# Side-chain substitutions in a minibinder against a plasmid stabilization protein

The surface covered by this binder consisted of two helices and the short turn between them, on a plasmid stabilization protein from Eubacteriales. The binder was a helical miniprotein of 81 residues. All structures and outcomes described here were computed from models of the interface, and none was measured.

Target sequence: MIIEYLEAALSDLDNITDYYYITFGIDSAQKIYEQIRETVSRLERFPNSGTPSKDRLLKLLGYKEIYSGRFVIVYRADEGEGKVFINHIADTQTDYPNLFK

Starting binder sequence: SKAKINLELIEKLEKSKDKEEKKEILKEIRKLFRLLLFYGKILKETGKGEDDEEYKLHKQLKEAMRKTEEVVKKANEEVNQ

Folding the sequences together gives this model.
Amino acid sequence: MIIEYLEAALSDLDNITDYYYITFGIDSAQKIYEQIRETVSRLERFPNSGTPSKDRLLKLLGYKEIYSGRFVIVYRADEGEGKVFINHIADTQTDYPNLFK
Amino acid sequence: SKAKINLELIEKLEKSKDKEEKKEILKEIRKLFRLLLFYGKILKETGKGEDDEEYKLHKQLKEAMRKTEEVVKKANEEVNQ
Repeated sequence: MIIEYLEAALSDLDNITDYYYITFGIDSAQKIYEQIRETVSRLERFPNSGTPSKDRLLKLLGYKEIYSGRFVIVYRADEGEGKVFINHIADTQTDYPNLFK
Repeated sequence: SKAKINLELIEKLEKSKDKEEKKEILKEIRKLFRLLLFYGKILKETGKGEDDEEYKLHKQLKEAMRKTEEVVKKANEEVNQ
């Protein structure tokens, strides 16, 4: 299946990598960027490997979650289109439930 | 070059005494960092190697940003006090 990052997920990734760059430096930011992208890339072959979302509405809409270290990736696989849509990327040590309000 | 632009932004950042000006300079430096990540992605997708000019330009920007990252970190801490 083909990975498609939605606009919100691209923005999330930018914000995470900016934070790591400013806080920890360029090598740390590059490592976290590559780590997250590599975790997402596994969904090309294993689109159902995530767990159903803990949010009731998102679960009913077919959203799943996978983890890359402390980060959660919220996604939906669409077999009809042959695509995996990456909707959000969030730090699990923040207020994770509030990212969907 | 983008590496030269980074060094010029760092010089401006070091000379600045205005908190709001520092914030704007930091925004420009973060844009260069995002461009660095974009170049890295493009180089990986096209299979460019170490001998290609595009790869060399990418490494120049990365090295410039690595050498100046402590200045950026300190300035960010100052504007968030």

In the starting model, the binder's second helix lay across the target from Asp14 and Asp18 to Tyr33 and Arg37. Its third helix covered the turn at target Gly25 and reached Asp27 and Gln30. Each design was built on the running best and compared with it, beginning with this starting sequence.

## 1. Arg34→Glu and Lys41→Ile

Introducing Arg34→Glu and Lys41→Ile into the binder sharply lowered its predicted affinity. On the second helix, Arg34 had rested against target Asp14 and formed a salt bridge with Asp18, while binder Lys41 lay beside target Arg37. The variant could not be placed reliably on the target. A carboxylate facing aspartates would plausibly be repelled, although the two substitutions were not tested separately.

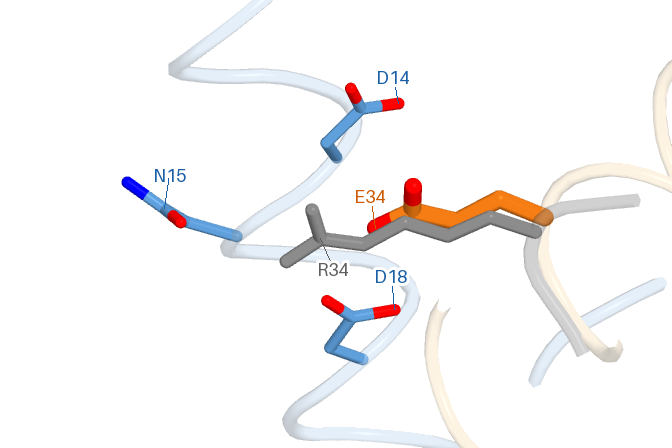
Arg34→Glu near target Asp14 and Asp18, with the old side chain gray, the new one orange and target residues blue. Here and below, any dashes link polar atoms that lie close in one sampled model; the text follows the consensus of the predictions, so the two can differ.

## 2. Phe33→Asn

Here Phe33→Asn lowered predicted binding. The phenyl ring had projected from the second helix onto target Thr17, Tyr21, Ile26 and Ala29. No dependable pose emerged with asparagine, so it is only an inference that, in this background, a small polar amide left too much of that patch uncovered.

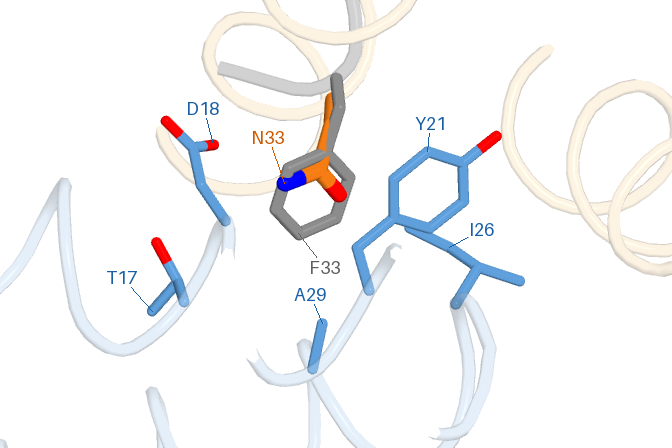
Phe33→Asn among target Thr17, Tyr21, Ile26 and Ala29.

## 3. Met65→Tyr

The computed effect of Met65→Tyr was unfavorable for binding. Methionine, on the third helix, had fitted against target Tyr21 and Ile26. A rigid phenol may not suit the space that a flexible thioether occupied, but the new complex was too uncertain to show this.

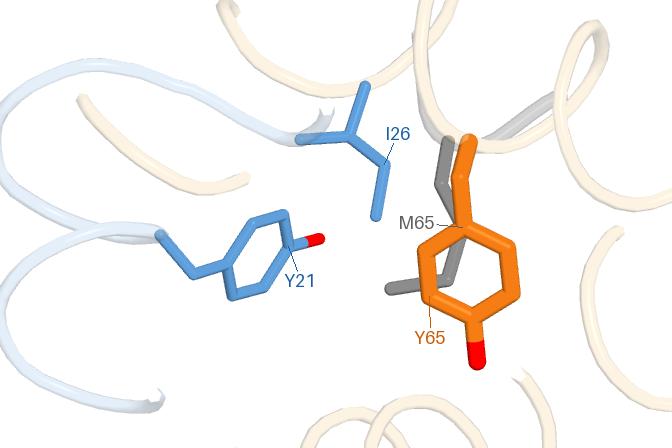
Met65→Tyr beside target Tyr21 and Ile26.

## 4. Leu37→Ile and Glu69→Asn

Where Leu37→Ile and Glu69→Asn were made, predicted affinity was roughly preserved. On the second helix, isoleucine kept leucine's contact with target Tyr33 and traded Thr17 for Gln30. On the third, glutamate had touched target Gly25 and hydrogen-bonded to the Ile26 backbone, whereas the shorter asparagine bonded to the Gly25 backbone. Binder Met65 lost contact with target Tyr21, as did binder Arg66 with target Ile26. The starting sequence remained the running best.

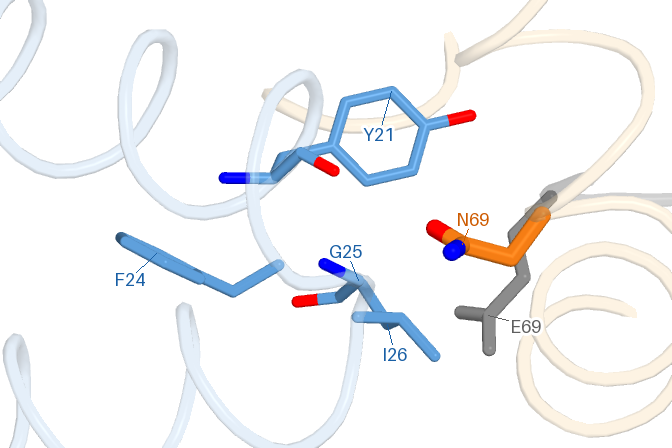
Glu69→Asn beside target Gly25 and Ile26.

## 5. Phe33→Tyr and Lys73→Tyr

The Phe33→Tyr, Lys73→Tyr variant's engagement with the target was predicted to fade. Binder Lys73, on the third helix, had only grazed target Ile22 and Thr23, while binder Phe33 sat in the largely nonpolar patch around target Tyr21. Burying a hydroxyl there could be costly, but with two substitutions and no trustworthy pose, the cause stayed open.

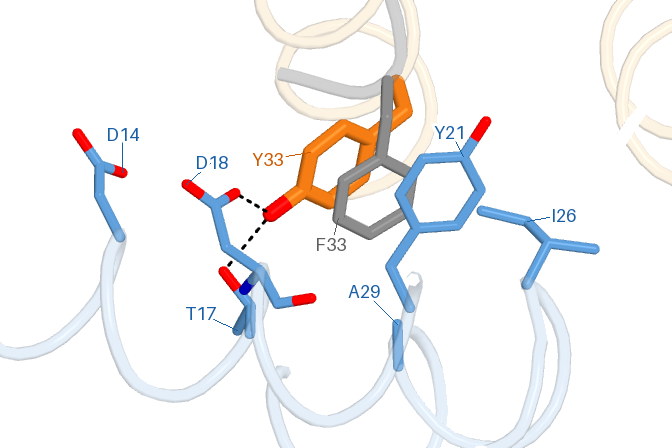
Phe33→Tyr among target Thr17, Tyr21, Ile26 and Ala29.

## 6. Arg34→Tyr and Lys62→Ser

With Arg34→Tyr and Lys62→Ser, the binder was predicted to hold the target far less firmly. Tyrosine could not reproduce arginine's salt bridge to target Asp18, and serine was probably too short to keep the hydrogen bond that Lys62 had made from the third helix to target Gln30. The binding geometry was unresolved. As in design 1, a large loss accompanied removal of the positive charge at position 34, again alongside another substitution.

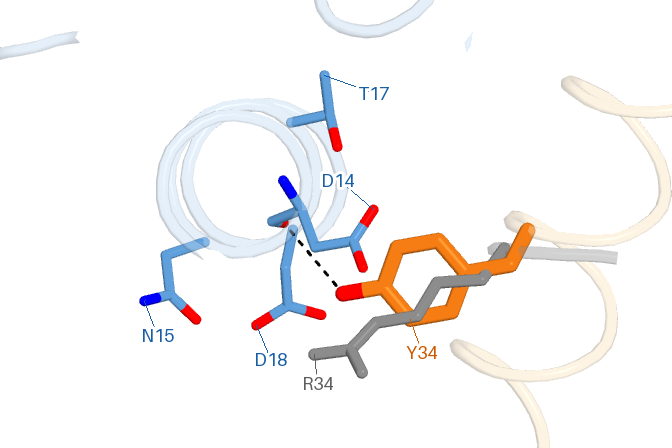
Arg34→Tyr near target Asp14, Thr17 and Asp18.

## 7. Lys41→Tyr

Introducing Lys41→Tyr raised the binder's predicted affinity. Lysine had held a positive charge close to target Arg37. Tyrosine kept contact with that arginine and extended onto target Tyr33 and Glu34, so the gain probably came from replacing repulsion with broader packing. Nearby, binder Lys44 formed salt bridges with target Glu34 and Glu38. Binder Phe33 also reached target Asp18, while binder Met65 lost target Tyr21. This design became the running best.

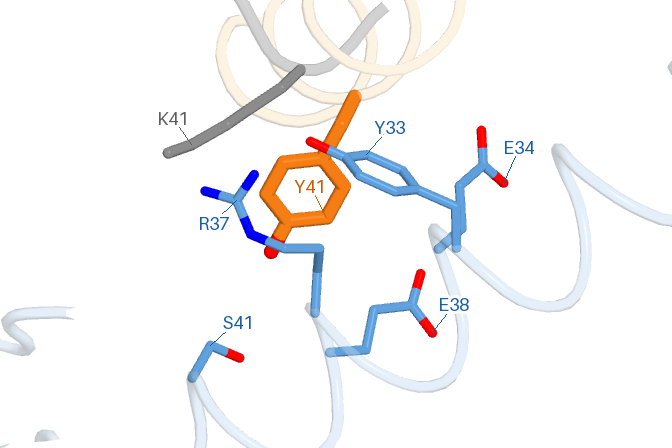
Lys41→Tyr near target Tyr33, Glu34 and Arg37, with the old binder superimposed on the new pose.

## 8. Phe33→Asn and Glu69→Trp

Here Phe33→Asn with Glu69→Trp kept predicted binding about steady. Of the phenyl ring's target contacts, asparagine retained only Tyr21. Tryptophan lay against target Tyr21, Phe24 and Gly25 and hydrogen-bonded to the backbone of Tyr21 and Ile22, and binder Leu37, Lys62 and Met65 gained packing too. Asparagine had been unfavorable in design 2, so either the tryptophan or the inherited Tyr41 may have cushioned it. Neither new substitution was kept.

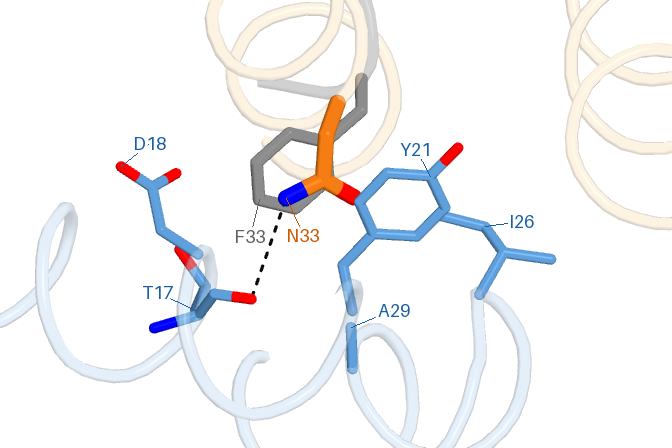
Phe33→Asn beside target Thr17, Asp18, Tyr21 and Ile26.

## 9. Leu37→Phe

For Leu37→Phe, the modelled effect on binding was unfavorable. Leucine had touched target Thr17, Gln30 and Tyr33, and the ring kept these while adding Ile26 and Ala29. Binder Glu69 gained target Tyr21, but binder Phe33 lost target Thr17. The added contacts did not explain the decline, though crowding between the neighboring binder rings might. Leucine stayed.

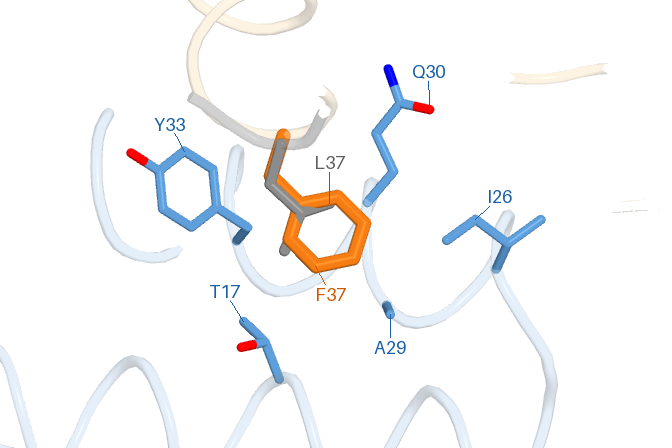
Leu37→Phe among target Thr17, Ile26, Ala29, Gln30 and Tyr33.

## 10. Gly40→Ser and Val71→Ile

Where Gly40→Ser and Val71→Ile were made, computed affinity slipped. Glycine, on the second helix, had just brushed target Glu34, and serine made similarly marginal contact with Gln30 and Glu34. Position 71, on the third helix, had no consistent target contact with either side chain. The contacts offered no explanation, and both substitutions were dropped.

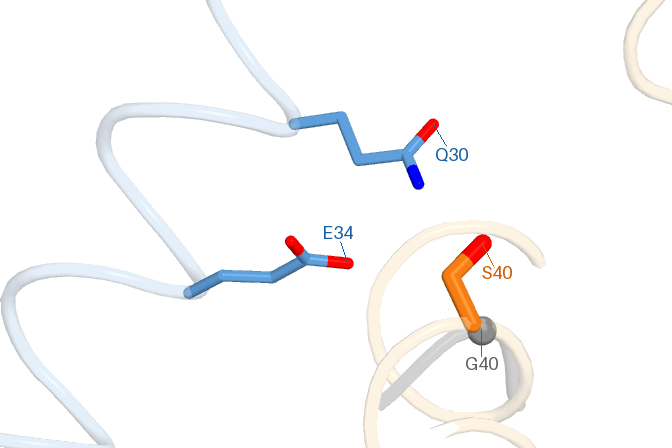
Gly40→Ser near target Gln30 and Glu34.

## 11. Leu37→Phe and Glu69→Phe

The Leu37→Phe, Glu69→Phe variant was expected to engage the target more weakly. Binder Phe37 again spread onto target Ile26 and Ala29, while binder Phe33 lost target Thr17 and Ile26, and binder Tyr41 lost target Tyr33. At position 69, phenylalanine covered target Tyr21, Ile22 and Gly25 but gave up glutamate's backbone hydrogen bond. Either the displaced neighbors or the missing bond could have mattered, and design 7 remained the running best.

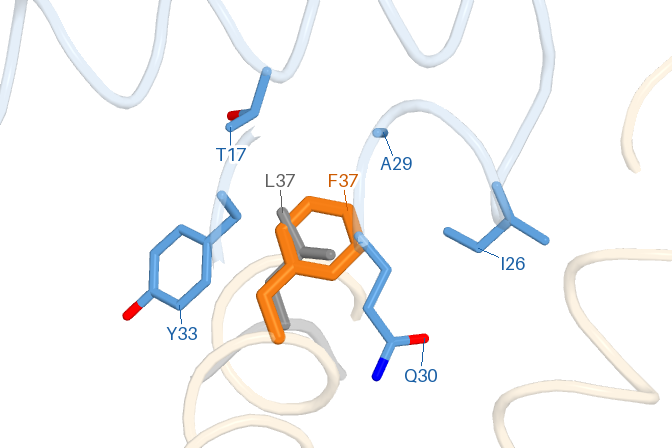
Leu37→Phe beside target Thr17, Ile26, Ala29, Gln30 and Tyr33.

## 12. Phe38→Lys and Glu69→His

With Phe38→Lys and Glu69→His, the modelled binder held the target far more firmly. Glutamate had reached only target Gly25 and the Ile26 backbone. Histidine nestled against target Tyr21, Ile22, Phe24 and Gly25, with hydrogen bonds to the backbone of Tyr21, Ile22 and Gly25. The end of a helix exposes carbonyl groups, which should suit a ring able to donate hydrogen bonds better than a carboxylate.

Position 38, on the second helix, stayed peripheral: phenylalanine had skimmed target Tyr33 and Arg37, and lysine skimmed only Tyr33. Binder Lys62 also gained contact with target Ile26. The new contacts centered on histidine, but its contribution was not isolated. Both substitutions passed into the running best.

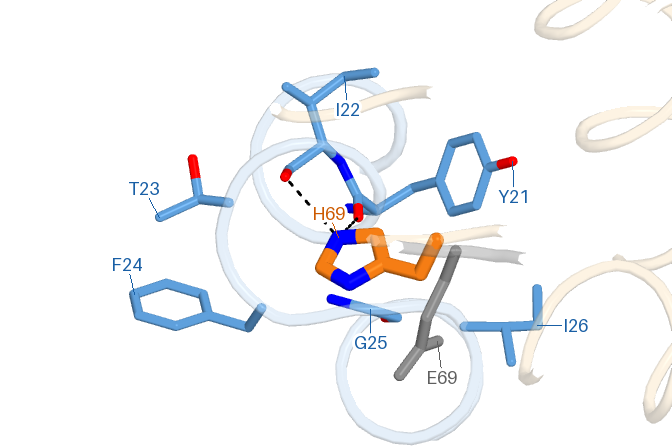
Glu69→His beside the target segment from Tyr21 to Ile26.

## 13. Arg66→Leu

Introducing Arg66→Leu lowered the binder's computed affinity. This third-helix position exchanged a salt bridge with target Asp27 for nonpolar contact with Ile26. Binder Met65 lost target Ile26, binder His69 no longer leaned on target Ile22, and binder Lys44 lost its bridge to target Glu38. The new packing apparently did not repay these losses, and arginine was retained.

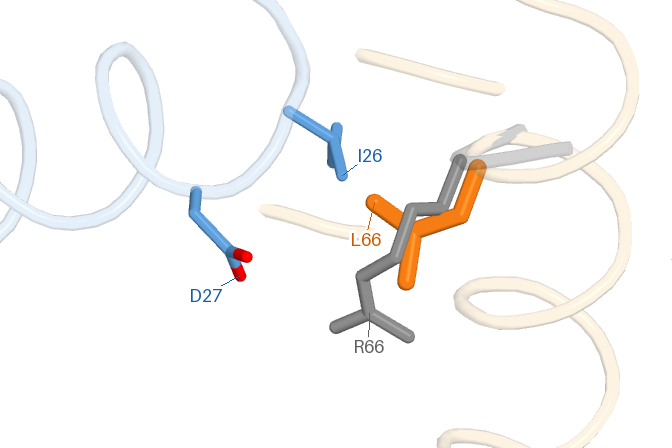
Arg66→Leu beside target Ile26 and Asp27.

## 14. Phe33→Leu and Arg34→Lys

Here Phe33→Leu with Arg34→Lys raised predicted binding. Leucine touched only target Tyr21, where the ring had also reached Thr17, Asp18, Ile26 and Ala29. Lysine kept the packing against target Asp14 and the salt bridge to Asp18, though not the bridge that arginine had by then formed with Asp14. Meanwhile, binder Met65 regained target Tyr21 and binder Arg66 regained target Ile26. Slimmer side chains may have let the third helix settle, although neither substitution could be credited alone. This became the running best.

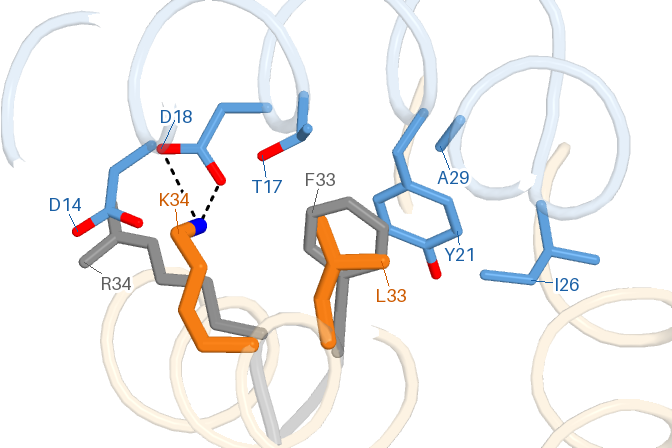
Phe33→Leu and Arg34→Lys near target Asp14, Asp18, Tyr21 and Ile26.

## 15. Leu33→Phe and Lys62→Phe

The predicted effect of Leu33→Phe with Lys62→Phe was unfavorable for binding. The restored ring at 33 recovered target Thr17, Ile26 and Ala29, but binder Arg30 lost its packing and salt bridge with target Asp18, and binder Met65 lost target Tyr21. At 62, phenylalanine lay against target Ile26, Asp27 and Gln30 without lysine's salt bridge to Asp27 or hydrogen bond to Gln30. Lost polar interactions plausibly outweighed the added surface, and the pair was discarded.

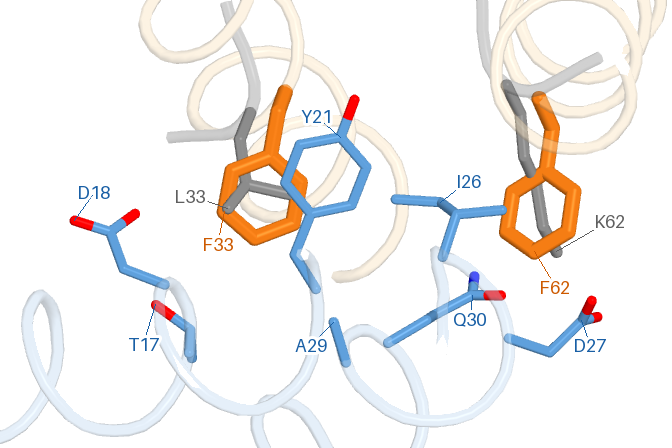
Leu33→Phe and Lys62→Phe near target Tyr21, Ile26, Asp27 and Gln30.

## 16. Leu37→Phe and His69→Phe

Where Leu37→Phe and His69→Phe were made, predicted affinity fell steeply. Phenylalanine at 69 still covered target Tyr21, Ile22 and Gly25, but lost Phe24 and all of histidine's backbone hydrogen bonds. Binder Phe37 again added target Ile26 and Ala29, and binder Met65 lost target Tyr21. Since Leu37→Phe had been unfavorable alone, the larger drop suggested a further cost from losing histidine's bonds. Neither substitution was kept.

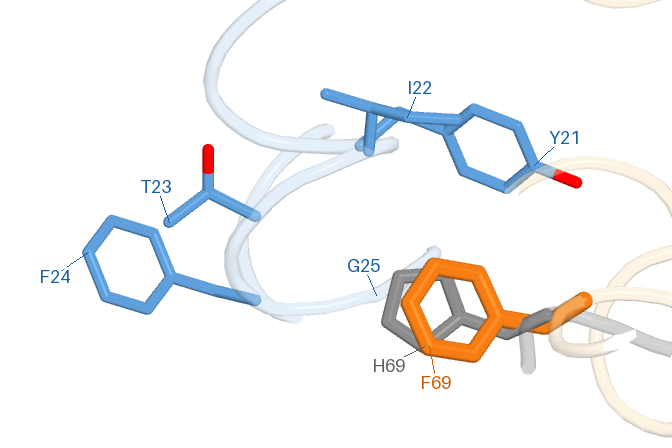
His69→Phe beside target Tyr21, Ile22, Phe24 and Gly25.

## 17. Lys44→Arg

The Lys44→Arg variant's engagement with the target was predicted to remain about steady. Lysine, on the second helix, had paired with target Glu34, and arginine bridged both Glu34 and Glu38. Salt bridges at the rim of an interface compete with water, which may be why the extra pairing made little difference. The running best was unchanged.

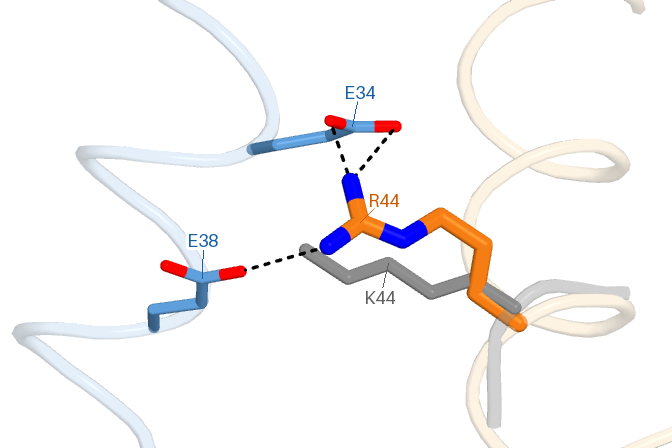
Lys44→Arg near target Glu34 and Glu38.

## The final design and what the target wants

The overall best was design 14, which carried Phe33→Leu, Arg34→Lys, Phe38→Lys, Lys41→Tyr and Glu69→His. Its predicted binding was far better than that of the starting sequence, and its interface was modelled with confidence.

Final binder sequence: SKAKINLELIEKLEKSKDKEEKKEILKEIRKLLKLLLKYGYILKETGKGEDDEEYKLHKQLKEAMRKTHEVVKKANEEVNQ

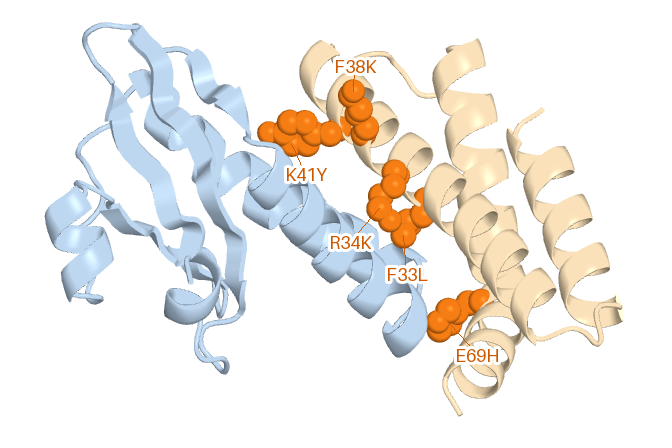
The whole final complex, with the target pale blue, the binder pale orange and the side chains that differ from the start as orange spheres.

At the center, the predictions favored moderately sized nonpolar side chains. Binder Ile29, Leu33, Leu36, Met65 and Val72 together covered target Tyr21 and Ile26, and binder Leu37 fitted against target Thr17, Gln30 and Tyr33. Rings were favored on either side: tyrosine at 41 against target Tyr33, Glu34 and Arg37, and histidine at 69, introduced together with Lys38, bonding to the backbone at the target's turn. The target's acidic border favored positive partners, with binder Arg30 and Lys34 facing Asp18, binder Lys62 and Arg66 facing Asp27, and lysine or arginine at 44 facing Glu34.

The predictions disfavored phenylalanine at 37, tyrosine at 65, leucine at 66 and a lysine at 41 beside target Arg37. Asparagine at 33 was unfavorable alone, though tolerated in another setting. Paired substitutions also argued, less directly, against removing the positive charge at 34 or 62, or placing a ring that cannot hydrogen-bond at 69. Overall, the models favored matched charges and satisfied backbone groups over bulk that merely touched more of the target.